Variants of a nanobody designed against Clostridium V-type ATP synthase subunit E

The target is V-type ATP synthase subunit E from Clostridium.

Target sequence: MSNITGLTNKIIEDAKVSSKEIMDDAKKKEKIIIDEKVSIAENERKLILSKAEEESKVRAGRIISNANLQVRDMKLSAKIEVLDNVFNAAVEELSRMTGGELLNFIKNTILLLDIDGDEEIIVGENEDRVTTEFINEINKELNAKGKLGKIKLSQKRIKIKGGYILAKNGIEINNTFESRVKSLRDDMEAEVAKVLFS

Starting nanobody (VHH), numbered sequentially along the chain: QVQLVESGGGLVQPGGSLRLSCAASGFTISSYSMTWVRQAPGKGPEWIAVIQKGIVINRTDSTKGRFTISRDNAKNTLYLQMTSLKPEDTALYYCAKAKSRRLRVEILYRGPGTQVTVSS

All structures and effects on binding are computed predictions, presumably sensible estimates, and none has been measured.

The first candidate, K53Q, is computed to be neutral relative to the starting design. K53, in the binder's CDR2, only grazes target S183, and glutamine finds no steady partner. Binder R101 gains a salt bridge with target D114, without evident benefit. The starting design remains the incumbent, the best design so far.

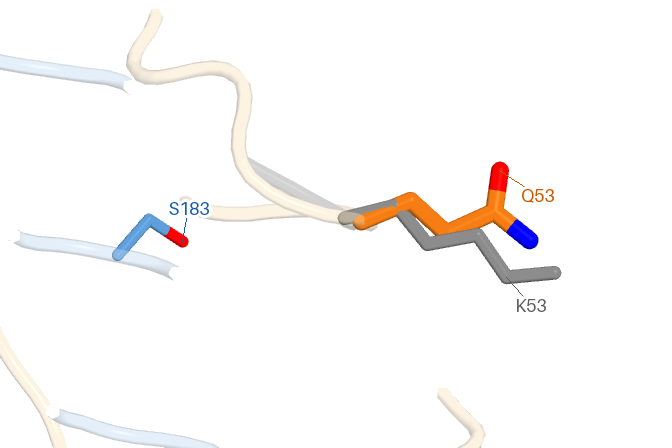
K53Q beside target S183, with the old side chain in gray, the new one in orange and target residues in blue. Dashes in these pictures mark polar contacts in a single prediction; a bond that most other predictions lack is treated as absent in the text.

G54R+L103F is also computed to make little difference and is not kept. In CDR2, R54 exchanges glycine's backbone hydrogen bond to target S183 for packing against that residue and a salt bridge with target D187. In CDR3, F103 retains leucine's contacts with target I171 and I173 and adds E119 and K168. Binder K53 picks up a backbone hydrogen bond to target S183.

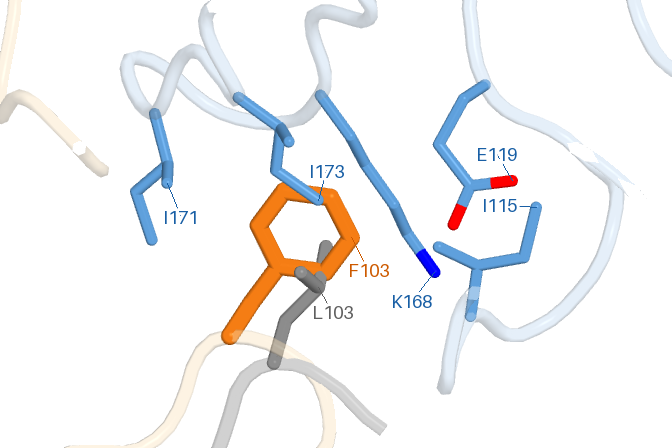
L103F among target I115, E119, K168, I171 and I173.

The candidate G54L+N58T is computed to be strongly favorable and becomes the incumbent. Where glycine offered a backbone hydrogen bond to target S183, L54 lies against R180, S183 and L184 on a target helix, plausibly burying nonpolar surface. T58, also in CDR2, preserves asparagine's backbone pairing with target E172, while framework N73 loses its packing against target D186. This comparison alone cannot apportion the gain between the edits.

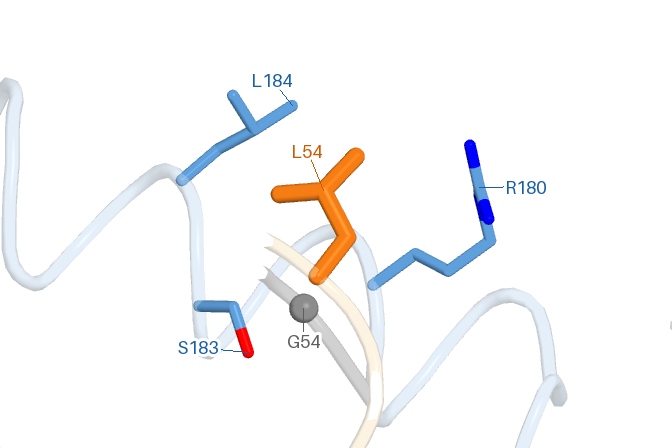
G54L with target R180, S183 and L184.

S100M, in CDR3, is computed to be favorable and is carried forward with G54L+N58T. Serine and methionine both make only marginal contact with target D114, and binder L103 loses a contact with target K168 in this comparison. The contacts do not explain the improvement.

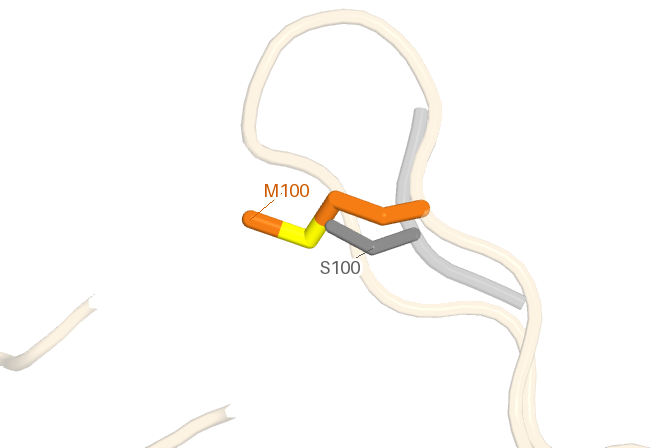
S100M, with no target residue near enough to be drawn.

Restoring asparagine with T58N has no appreciable computed effect, so T58 stays. Either residue forms a backbone hydrogen bond with the backbone of target E172, an interaction that needs no particular side chain. This suggests that L54 supplies most of the earlier gain from G54L+N58T.

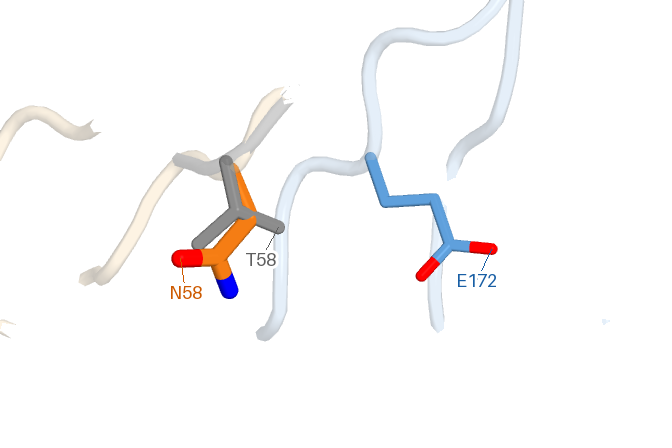
T58N next to target E172.

For K53S+R102M, the computed effect is neutral and the incumbent stands. Binder position 53 remains at the fringe of target S183. In CDR3, methionine gives up arginine's salt bridges with target D114 and D116 and its packing against D114 and I115, but keeps the backbone pairing with D114. The charge pairs seem to contribute little, perhaps because water competes for them on this loop.

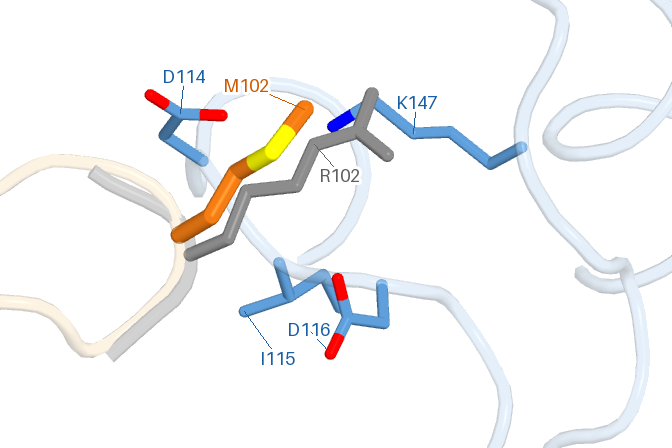
R102M near target D114, I115, D116 and K147.

L54Q is computed to be unfavorable, and leucine is retained. Glutamine still rests against target R180 and S183 and adds a hydrogen bond to R180, but the contact with target L184 disappears. Binder N73 also gains a hydrogen bond to the backbone of target D186. The new polar bonds apparently do not repay the loss of leucine's hydrophobic fit.

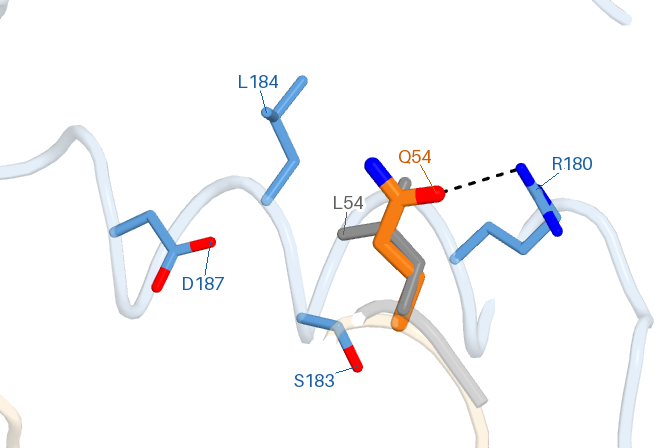
L54Q with target R180, S183, L184 and D187.

The pair I55G+R101K is computed to be strongly unfavorable and is dropped. In the incumbent, I55 of CDR2 lightly brushes target L113, I173, N174, N175 and R180, while R101 of CDR3 just reaches target D114. The candidate cannot be placed reliably on the target, so its contacts are unknown, and this result alone does not say which edit is responsible.

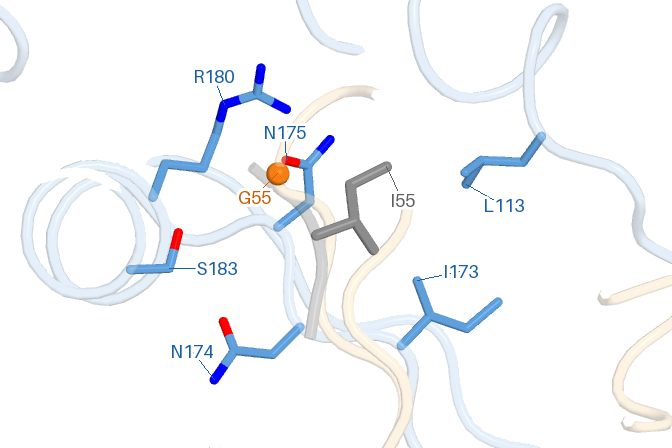
I55G with target L113, I173, N174, N175, R180 and S183.

I57V+R102K is computed to be on a par with the incumbent, which stays. The smaller valine in CDR2 still meets target I173. Lysine keeps the backbone bond to target D114 and the salt bridge with D116, but loses the bridge with D114 and shifts its packing from I115 to D116. Framework D61 no longer rests against target G170. Both edits conserve side-chain character, which may be why they are tolerated.

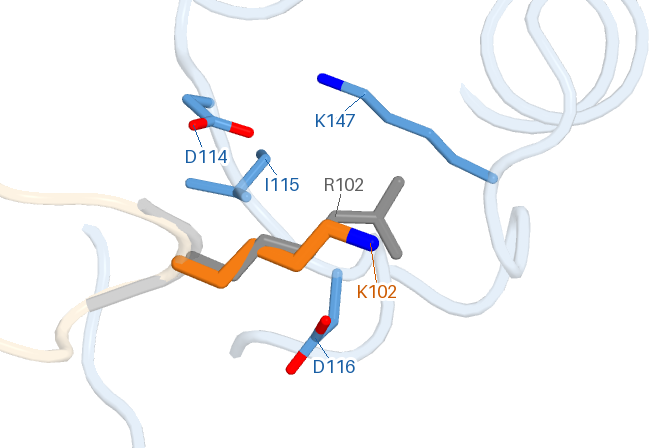
R102K near target D114, I115, D116 and K147.

On its own, I55G is computed to be strongly unfavorable and is rejected. Again no dependable binding arrangement emerges, so this edit suffices for a large loss without R101K. Isoleucine's light contacts hardly account for that. Its branched side chain may hold CDR2 in the extended shape needed to pair with the target strand, whereas glycine would loosen it.

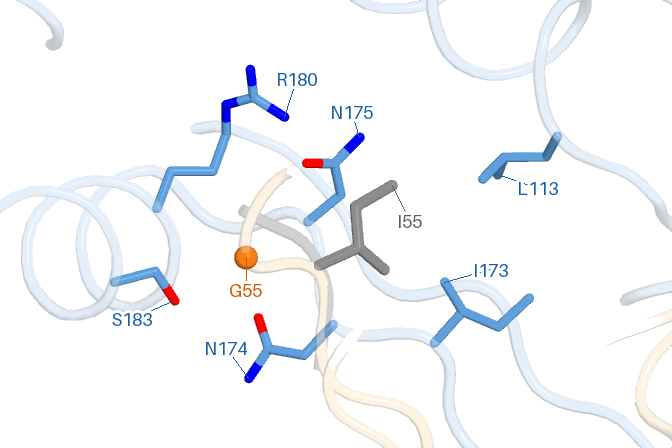
I55G laid onto the earlier design's pose, with target L113, I173, N174, N175, R180 and S183.

With V56K+T58K, the computed effect is strongly unfavorable, and neither edit is kept. The incumbent's V56 and T58 pair through the backbone with target N174 and E172, respectively, and both bonds vanish. K56 only skims target E172, N174, S179 and K182, and K58 skims G170 and E172. Long, charged side chains may disturb the strand pairing, possibly through repulsion from target K182, although their separate effects are unknown.

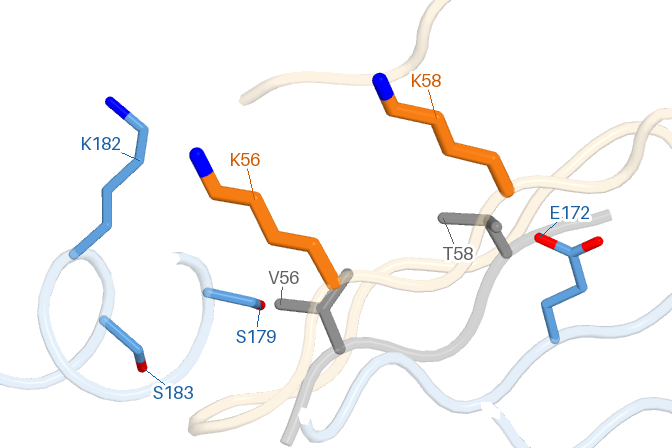
V56K+T58K with target E172, S179, K182 and S183.

R102Y is computed to be neutral, leaving the incumbent in place. Tyrosine loses arginine's packing and its salt bridges with target D114 and D116, yet its backbone still hydrogen-bonds to D114. Together with the methionine and lysine candidates, this implies that the side chain here matters little.

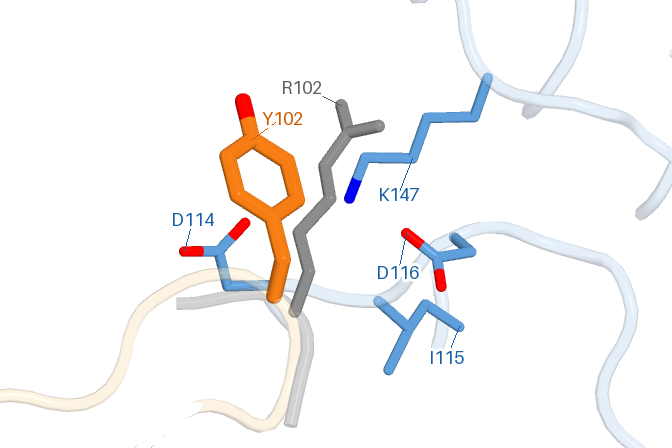
R102Y near target D114, I115, D116 and K147.

K53G+I57Y is computed to be favorable, and both edits join the incumbent. Glycine, like lysine, is only in passing contact with target S183, and tyrosine sits against target I173 as isoleucine did. The unchanged partners leave the gain unexplained. The aromatic ring may cover I173 better, or glycine may ease the CDR2 turn, but neither edit is tested alone.

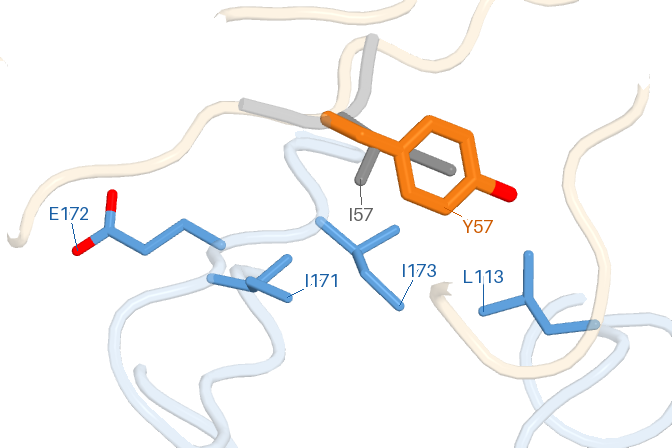
I57Y with target L113, I171, E172 and I173.

The candidate I55L+Y57H is computed to be strongly unfavorable and is set aside. L55 makes firmer contact with target L113 and N175 than isoleucine did, H57 stays against target I173, and binder R102 gains a hydrogen bond to the backbone of target I115. None of this accounts for the loss. Removing beta-branching at position 55 or placing a smaller, more polar ring at 57 could each contribute.

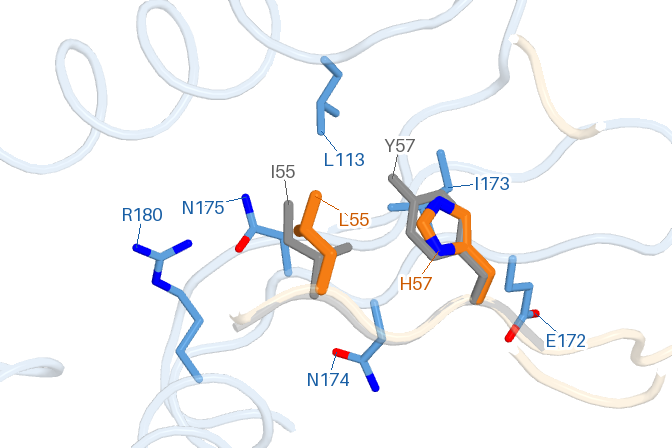
I55L+Y57H with target L113, E172, I173, N174, N175 and R180.

Shortening two side chains with V56A+L103V is computed to be unfavorable, so the incumbent is unchanged. A56 maintains the backbone pairing with target N174. The incumbent's L103 spans target K168, I171 and I173, whereas valine reaches only I171. Reduced hydrophobic coverage is a plausible cause, as is alanine's weaker preference for a strand conformation.

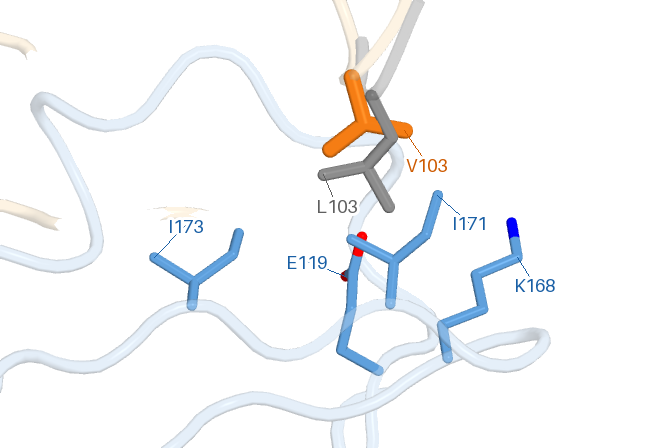
L103V among target E119, K168, I171 and I173.

The best design overall carries K53G+G54L+I57Y+N58T+S100M. Together these edits are computed to be strongly favorable relative to the start, and the interface is predicted with confidence.

Final sequence: QVQLVESGGGLVQPGGSLRLSCAASGFTISSYSMTWVRQAPGKGPEWIAVIQGLIVYTRTDSTKGRFTISRDNAKNTLYLQMTSLKPEDTALYYCAKAKMRRLRVEILYRGPGTQVTVSS

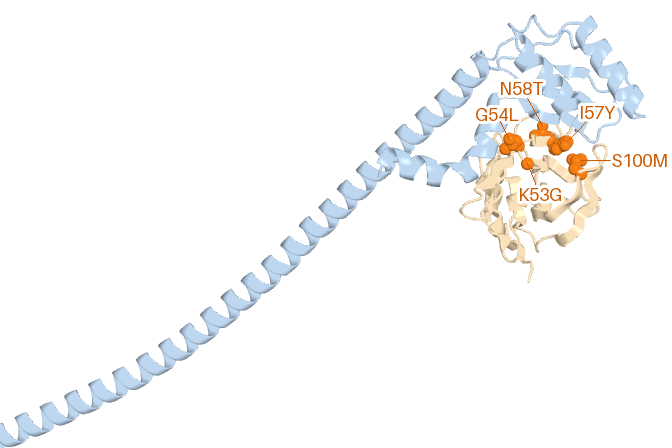
The final complex, with the target in pale blue, the binder in pale orange and side chains that differ from the start as orange spheres.

Against this target, the predictions favor backbone pairing flanked by hydrophobic contacts. Binder V56, T58 and T60 pair with target N174, E172 and G170, and either threonine or asparagine serves at 58. Leucine at binder position 54 suits the target helix at R180, S183 and L184. Target I171 and I173 are covered by sizeable hydrophobic or aromatic binder residues: framework W47, Y57 (favored together with G53) and L103. Framework D61 and N73 add contacts with target G170 and with D186 and D187, respectively, though neither is varied. The predictions also favor isoleucine at binder position 55 and methionine at 100, despite their sparse contacts. Position 102 bonds to target D114 through its backbone and accepts varied side chains.

The changes to avoid in the binder are glycine at 55, glutamine at 54, lysines at both 56 and 58, and the pairs I55L+Y57H and V56A+L103V. Extra salt bridges and side-chain hydrogen bonds appear to do less for predicted binding than an intact CDR2 strand with well-fitted nonpolar side chains around it.